# An antibody Fv against a Nitrospirota PilZ domain-containing protein

The surface covered by this antibody Fv consisted mostly of β-strands, with a few loop residues alongside, and mixed aromatic and aliphatic side chains with charged ones. It belonged to a PilZ domain-containing protein from Nitrospirota, possibly represented here by just one domain.

Target sequence: MELRKNLRFAVQLPLSFKGDKITGEGVVFNISLEGCGVVFNLSLEGSAVGSDTRIRPGTYFELCIQPYRQDLPIEVELAVVRWSEGREFGLEFIRIKAEDQDRLRRFVKTLEAGHGS

Starting Fv: VH: QVQLKESGPGLVAPSQSLSITCTVSGFSLTSRIVHWVRQPPGKGLEWLGMMFWKGYEFYNSALKSRLSISKDNSKSQVFLKMNSLQTDDTAMYYCASNSDETESLTGYWGQGTSVTVSS VL: DIVMTQSPSSLAMSVGQKVTMNCKSSQSLSDDGFDIYWLAWYQQKPGQSPKLLIYFASERESGVPDRFIGSGSGTDFTLTISSVEAEDLADYFCQQYYRIPYTFGGGTKVEIK

Predicted structure:
Amino acid sequence: MELRKNLRFAVQLPLSFKGDKITGEGVVFNISLEGCGVVFNLSLEGSAVGSDTRIRPGTYFELCIQPYRQDLPIEVELAVVRWSEGREFGLEFIRIKAEDQDRLRRFVKTLEAGHGS
Amino acid sequence: QVQLKESGPGLVAPSQSLSITCTVSGFSLTSRIVHWVRQPPGKGLEWLGMMFWKGYEFYNSALKSRLSISKDNSKSQVFLKMNSLQTDDTAMYYCASNSDETESLTGYWGQGTSVTVSS
Amino acid sequence: DIVMTQSPSSLAMSVGQKVTMNCKSSQSLSDDGFDIYWLAWYQQKPGQSPKLLIYFASERESGVPDRFIGSGSGTDFTLTISSVEAEDLADYFCQQYYRIPYTFGGGTKVEIK
């Protein structure tokens, strides 16, 4: 319910994520001011990675989202996994610096404006 | 072997400051979250705040103006400071770390340290 | 703040009986469209620290006996002890960890007759 207060936009953006035990890369497939959905690459790295490793709800990651090749990345200092199914998981942004929040807000506005009524 | 142990002053006068040290073992403070929780005598539990491995601090907004959490990774210690104590701050104070099953929830608790605020 | 309300405040049961206690949150503890509930149950025996029993409403923490069963969804949650044992004498607390500040219910005291 709360996640639906901000519109989610379909995208395809490179992402890297780094936690205490797991580091990985993937593609952001939707994004809002509050979070994003991610599909990750098959290979994960980290001290906790095993043959059956899964991204679990309640896991924290640092994120680096690349909106366009020429733009500065959007860095999220802390995000939490809210759901996970197969190779997809959803993140809520918990902590983000003002500069990165501004970049996120501007990026989302370009998505809103691109296909107005 | 995750273990946490609180050490505090026991008795504190009103209007003074409380300092409690949580000493951890069996994990690095650069890899886990430490929470602070208190329990007044005969009452329920109140979450005070948490310290992330990267040093990010989160506080219960009702107490934020009086609380600070800090840590020393090399000494394996997390510190709780609370200013302007009142008698209703009398409680058992616990530190706790995240469970092995999920990072967002406490699974290991210290034994607690009793703090009495009396005039 | 999300308010957590537990009932009953106390109960007494004989060894082998089924114990049921309830926890209600003032708002949903899940994201829309997902069956992940950010609710935990803790046991606190007399003179001891809390011990995590159940997380995500229904998942048992490692080492917790099978007789402890968490269930529920939305705003209504239940902890069941399927066949209570003498060692289950304790206070039981629910906690939400969906939104800061994390908040606890007032507890249910379980006594063994």

Every structure and outcome described here was computed, and none comes from a binding measurement. Residues are numbered sequentially along each chain, not by an antibody scheme.

In the starting model, VH gathered around target Tyr60 and Leu78, while VL covered target Pro57, Arg82 and Trp83. Each variant was made from, and compared with, the best design so far, called the template.

## 1. VL Asp32Glu

VL Asp32Glu was predicted to be harmless but no improvement, so the template stayed. Neither acid held a steady contact from this CDR-L1 position, which probably left the extra methylene little to do. Elsewhere, a backbone hydrogen bond from VH Glu101 to target Arg56 disappeared without evident cost.

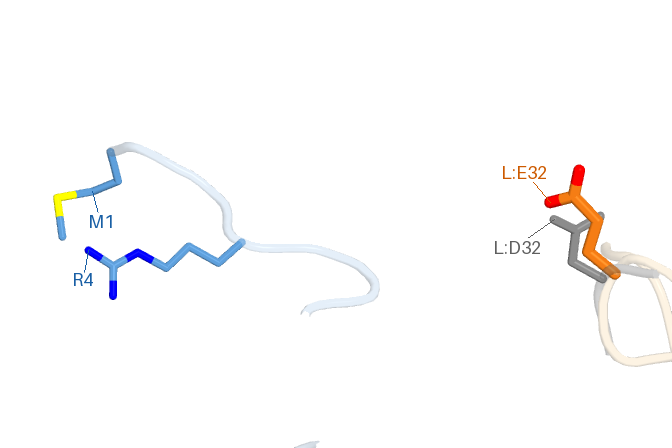
VL Asp32Glu, with the old side chain in gray, the new one in orange, and target Met1 and Arg4 in blue. In every panel, a dashed line is a polar contact in that particular model; only those that persist from model to model count as bonds in the text.

## 2. VL Phe56Arg

With VL Phe56Arg the modelled interaction became much weaker, and the mutation was dropped. The CDR-L2 phenylalanine had rested against target Pro57, a common and favorable pairing of rings. The variant could not be placed reliably on the target, so it is only an inference that a flexible, charged side chain was a poor partner for the proline.

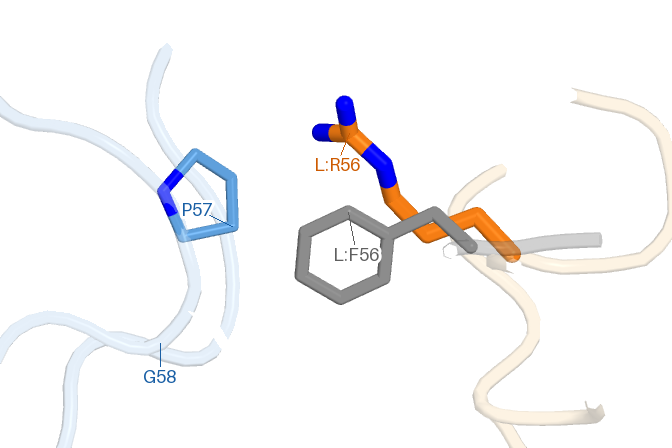
VL Phe56Arg, shown with target Pro57 and Gly58.

## 3. VH Glu103Ile

VH Glu103Ile was predicted to be severely damaging and was not kept. In CDR-H3, the glutamate had lain along target Thr59 and Tyr60 and hydrogen-bonded to the Tyr60 backbone, despite sitting near the like charge of target Asp20. Isoleucine removes that repulsion, but its side chain cannot make the bond. This may explain the result, although the variant gave no trustworthy complex to inspect.

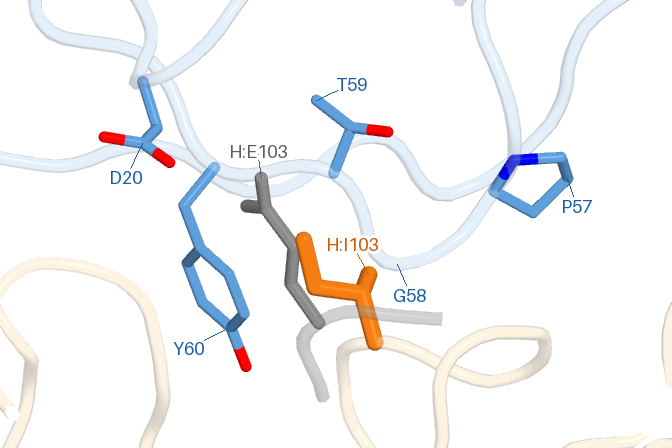
VH Glu103Ile, shown with target Asp20, Thr59 and Tyr60.

## 4. VL Tyr98Val

VL Tyr98Val was predicted to be tolerated, leaving the template unchanged. Valine gave up the CDR-L3 tyrosine's packing against target Arg82 but kept the backbone hydrogen bond to it, which needs no ring. VL Asp31 also came to rest against that arginine, perhaps compensating.

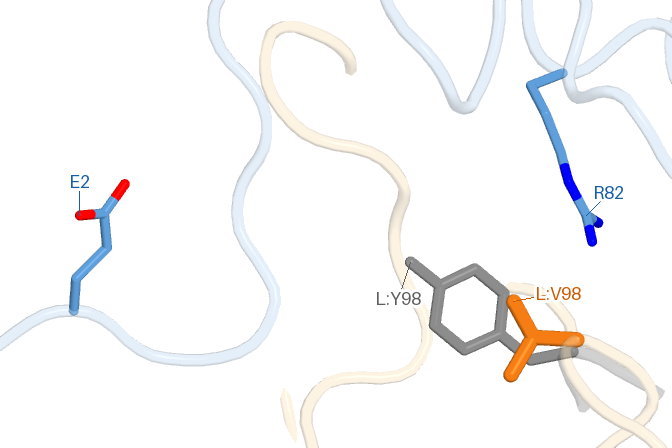
VL Tyr98Val, shown with target Glu2 and Arg82.

## 5. VH Tyr56Leu

With VH Tyr56Leu the modelled interaction got stronger, and this variant became the template. The CDR-H2 tyrosine had contacted target Glu77 and Arg95; leucine kept Glu77 and exchanged Arg95 for Leu78. A branched aliphatic side chain plausibly fitted better into the hydrophobic cluster that target Leu78 already formed with VH Phe52 and Phe58. VL Asp31 gained contact with target Arg82 here too.

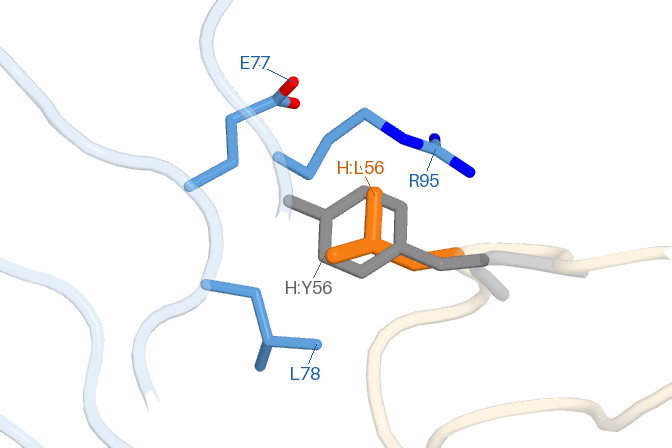
VH Tyr56Leu, shown with target Glu77, Leu78 and Arg95.

## 6. VL Phe56Ile

VL Phe56Ile was predicted to be very harmful and was discarded. Unlike phenylalanine, isoleucine made no lasting contact with target Pro57 or any other target residue. Taken with the arginine variant, this suggested that the proline needed a broad, flat ring against it, and that hydrophobicity alone was insufficient.

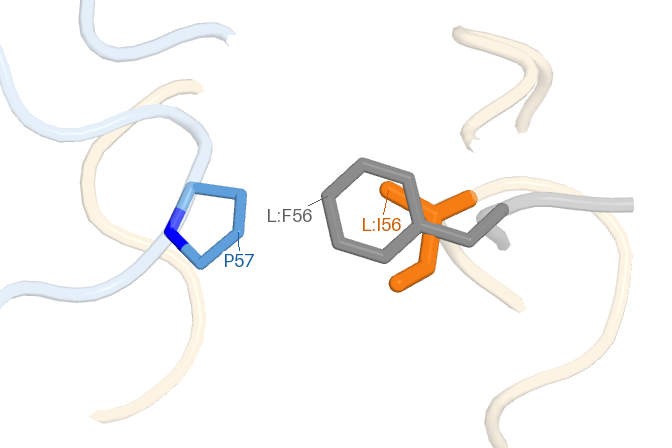
VL Phe56Ile, shown with target Pro57.

## 7. VL Tyr98Trp

VL Tyr98Trp left the modelled interaction about as strong as before and was not adopted. Tryptophan preserved both the backbone hydrogen bond and the packing with target Arg82. Elsewhere, VH Ser104 gained contact with target Gly58, while VL Asp31 lost target Arg82 and VL Tyr102 lost a hydrogen bond to target Tyr60. The larger ring apparently rearranged things without net benefit.

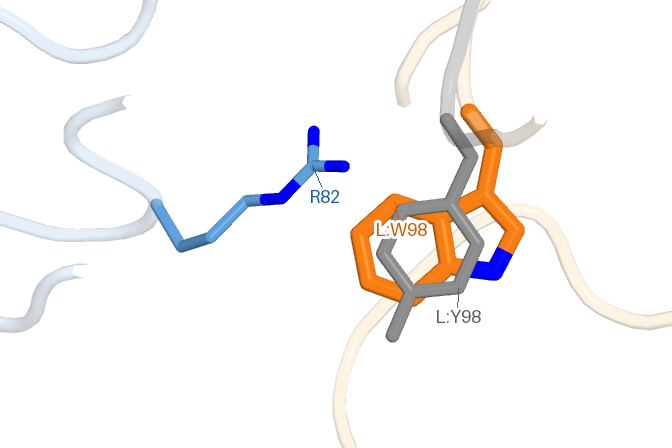
VL Tyr98Trp, shown with target Arg82.

## 8. VH Glu103Asn

VH Glu103Asn made the modelled interaction far weaker, so the glutamate stayed. As with isoleucine, no dependable binding geometry emerged. Asparagine is polar, but shorter and neutral, and may not have reached the backbone of target Tyr60. Both replacements pointed to a need for glutamate's length, its carboxylate, or both.

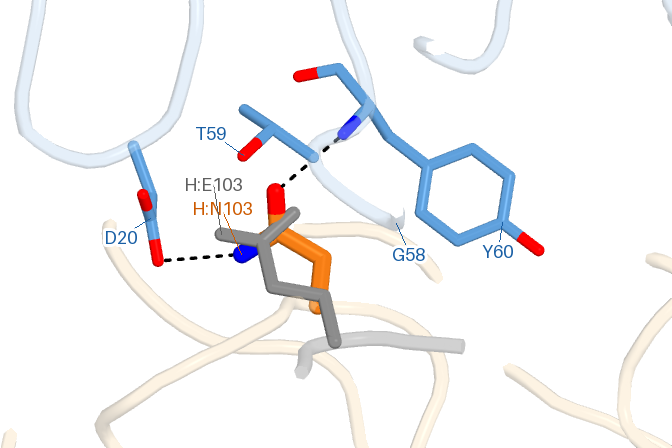
VH Glu103Asn, shown with target Asp20, Gly58, Thr59 and Tyr60.

## 9. VH Asp100Phe

VH Asp100Phe was predicted to be harmful and was set aside. The CDR-H3 aspartate had only grazed target Arg56, and phenylalanine merely brushed target Lys21. Such marginal contacts do not explain the loss, though an acid may suit these basic surroundings better than a large hydrophobic ring.

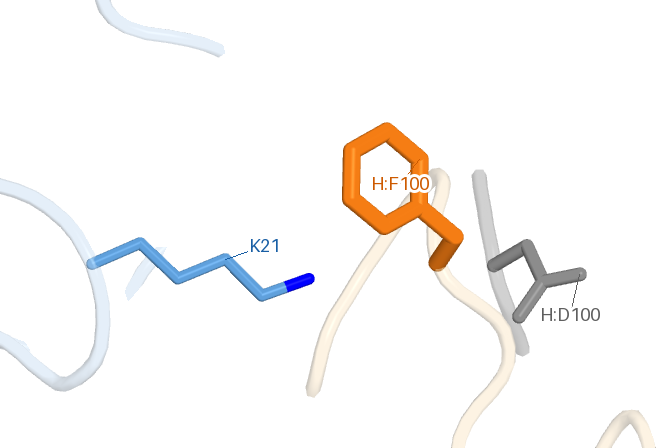
VH Asp100Phe, shown with target Lys21.

## 10. VL Asp32Leu

VL Asp32Leu was predicted to be tolerated, with no gain to carry forward. In this template the aspartate formed a salt bridge with target Lys5, whereas leucine found no stable partner. The contact between VL Asp31 and target Arg82 also went. Neither interaction appeared to contribute much.

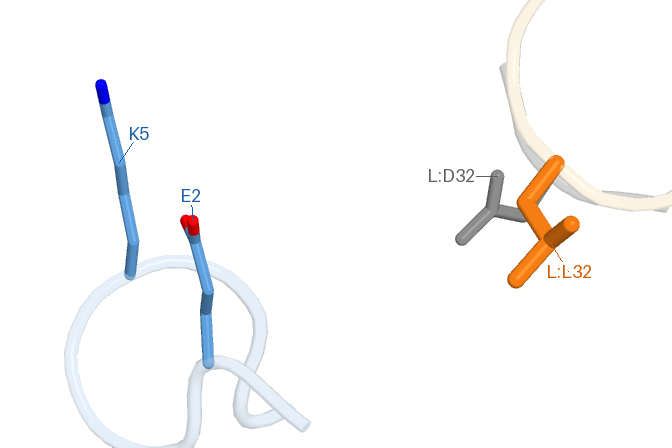
VL Asp32Leu, shown with target Glu2 and Lys5.

## 11. VH Glu57Arg

The charge reversal VH Glu57Arg was predicted to be harmless, and the template stood. This CDR-H2 residue hydrogen-bonded to target Arg95 through its own backbone both before and after, which probably explains why the side chain's charge mattered so little.

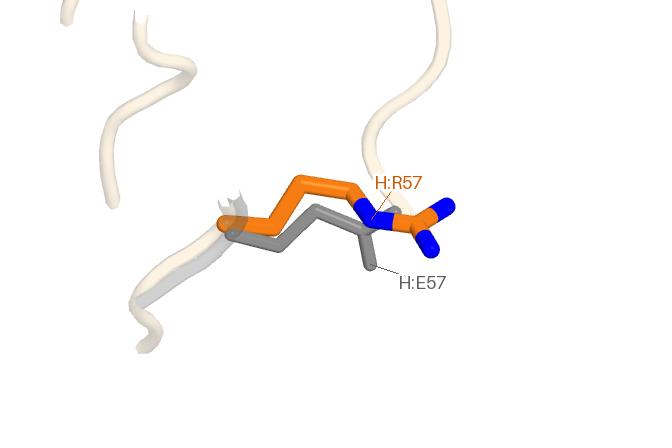
VH Glu57Arg, with no target residue near enough to be drawn.

## 12. VL Phe34His and VL Arg99Lys

Together, VL Phe34His and VL Arg99Lys were predicted to be advantageous, and both entered the template. In CDR-L1, histidine kept the phenylalanine's contact with target Trp83 and added a hydrogen bond to it. In CDR-L3, lysine retained the arginine's salt bridge to target Glu92 and still lay near the positive charge of target Arg82. The new hydrogen bond was the visible difference, but neither mutation was tried alone, so the credit cannot be assigned.

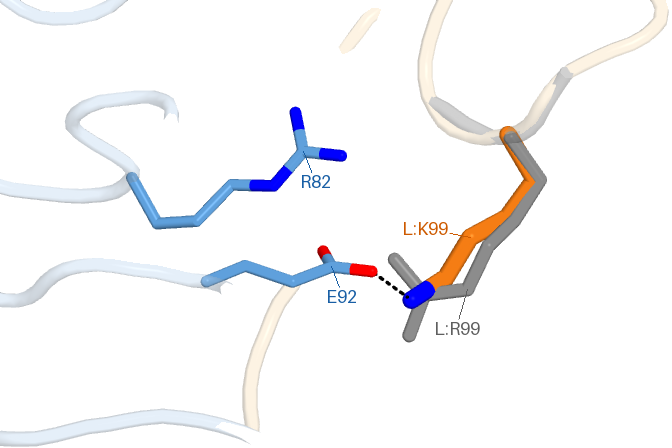
VL Arg99Lys, shown with target Arg82 and Glu92.

## 13. VL Trp38Ile

With VL Trp38Ile the modelled interaction weakened sharply, and the tryptophan was retained. Its indole had reached from CDR-L1 across target Pro57, Gly58, Val81 and Arg82; isoleucine reached only Pro57.

The wider interface shifted as well. VH Ile33 and Ser104 came away from target Tyr60, and VL Asp31 from target Arg82. Meanwhile VH Trp53 met target Gly19, and VH Asp100 and Thr102 formed hydrogen bonds with target Lys21 and Gly58, respectively. The large ring therefore seemed to help seat the whole Fv.

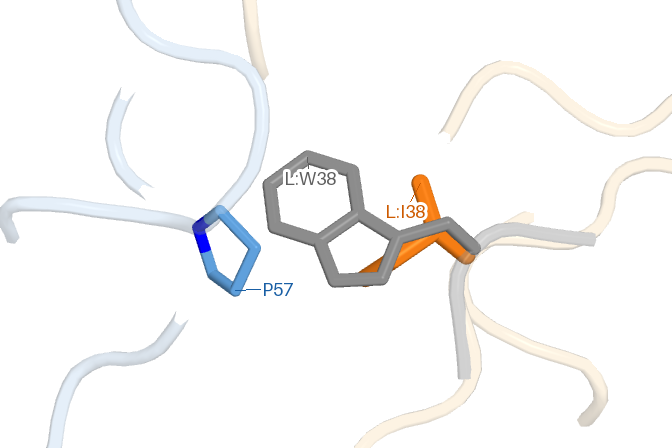
VL Trp38Ile, shown with target Pro57 and the old binder superposed on the new pose.

## 14. VL Asp31Tyr

VL Asp31Tyr was predicted to be helpful and became part of the template. The CDR-L1 aspartate had touched only target Arg82. Tyrosine lay against target Arg82, Trp83 and Glu92 and hydrogen-bonded to target Arg8. A ring with a polar tip plausibly suited this mixture of aromatic and charged groups. VL Lys99 was also no longer close to the like charge of target Arg82, although VL Trp38 lost touch with target Val81.

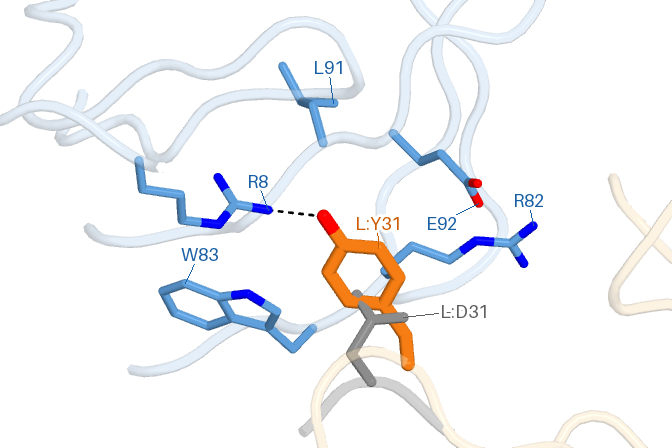
VL Asp31Tyr, shown with target Arg8, Arg82, Trp83, Leu91 and Glu92.

## 15. VL Tyr98Phe

VL Tyr98Phe made no appreciable difference to the modelled interaction, so the tyrosine remained. Phenylalanine kept the backbone hydrogen bond and the packing with target Arg82, suggesting that the hydroxyl was dispensable. A contact between VH Trp53 and target Asp20 vanished without apparent penalty.

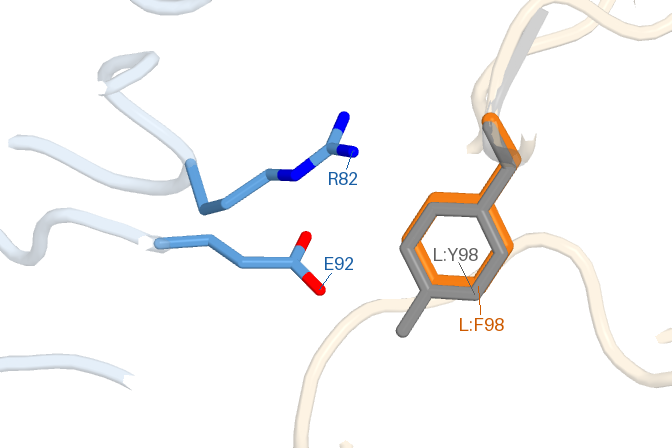
VL Tyr98Phe, shown with target Arg82 and Glu92.

## The final design

The best design was variant 14, carrying VH Tyr56Leu with VL Asp31Tyr, Phe34His and Arg99Lys. Its modelled interaction was far stronger than that of the starting Fv, and its interface was predicted with confidence.

Final Fv: VH: QVQLKESGPGLVAPSQSLSITCTVSGFSLTSRIVHWVRQPPGKGLEWLGMMFWKGLEFYNSALKSRLSISKDNSKSQVFLKMNSLQTDDTAMYYCASNSDETESLTGYWGQGTSVTVSS VL: DIVMTQSPSSLAMSVGQKVTMNCKSSQSLSYDGHDIYWLAWYQQKPGQSPKLLIYFASERESGVPDRFIGSGSGTDFTLTISSVEAEDLADYFCQQYYKIPYTFGGGTKVEIK

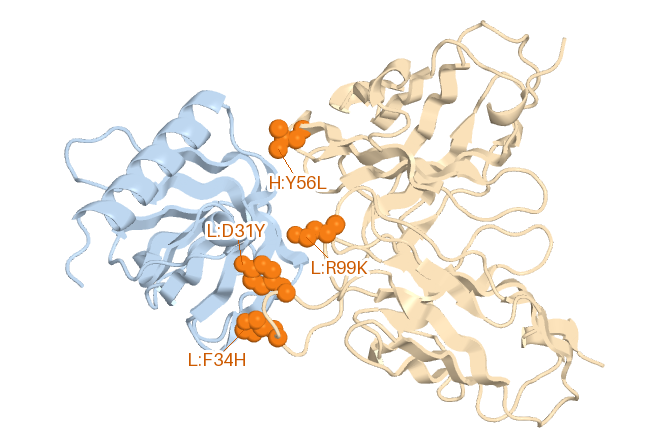
The whole final complex, with the target in pale blue, the binder in pale orange, and side chains that differ from the start as orange spheres.

## What this target wants from a binder

The predictions favored keeping the grip on the target segment from Pro57 to Tyr60: aromatic rings at VL Trp38 and Phe56 against the proline, and VH Glu103 reaching the Tyr60 backbone. VH Ile33, Phe52 and Trp53 also surrounded target Tyr60, and VH Lys54 paired with target Glu62, but these were never varied.

On either side, the predictions favored leucine at VH 56 against target Leu78, and tyrosine at VL 31 across target Arg82, Trp83 and Glu92. VL His34 and Lys99, facing target Trp83 and Glu92, were favored as a pair. VH 57 and VL 98, which hydrogen-bonded through their backbones, accepted the replacements tried, as did VL 32.

The predictions argued against trading the rings at VL 38 and 56 for nonaromatic side chains, placing phenylalanine at VH 100, or replacing VH Glu103 merely because it lay near another acid.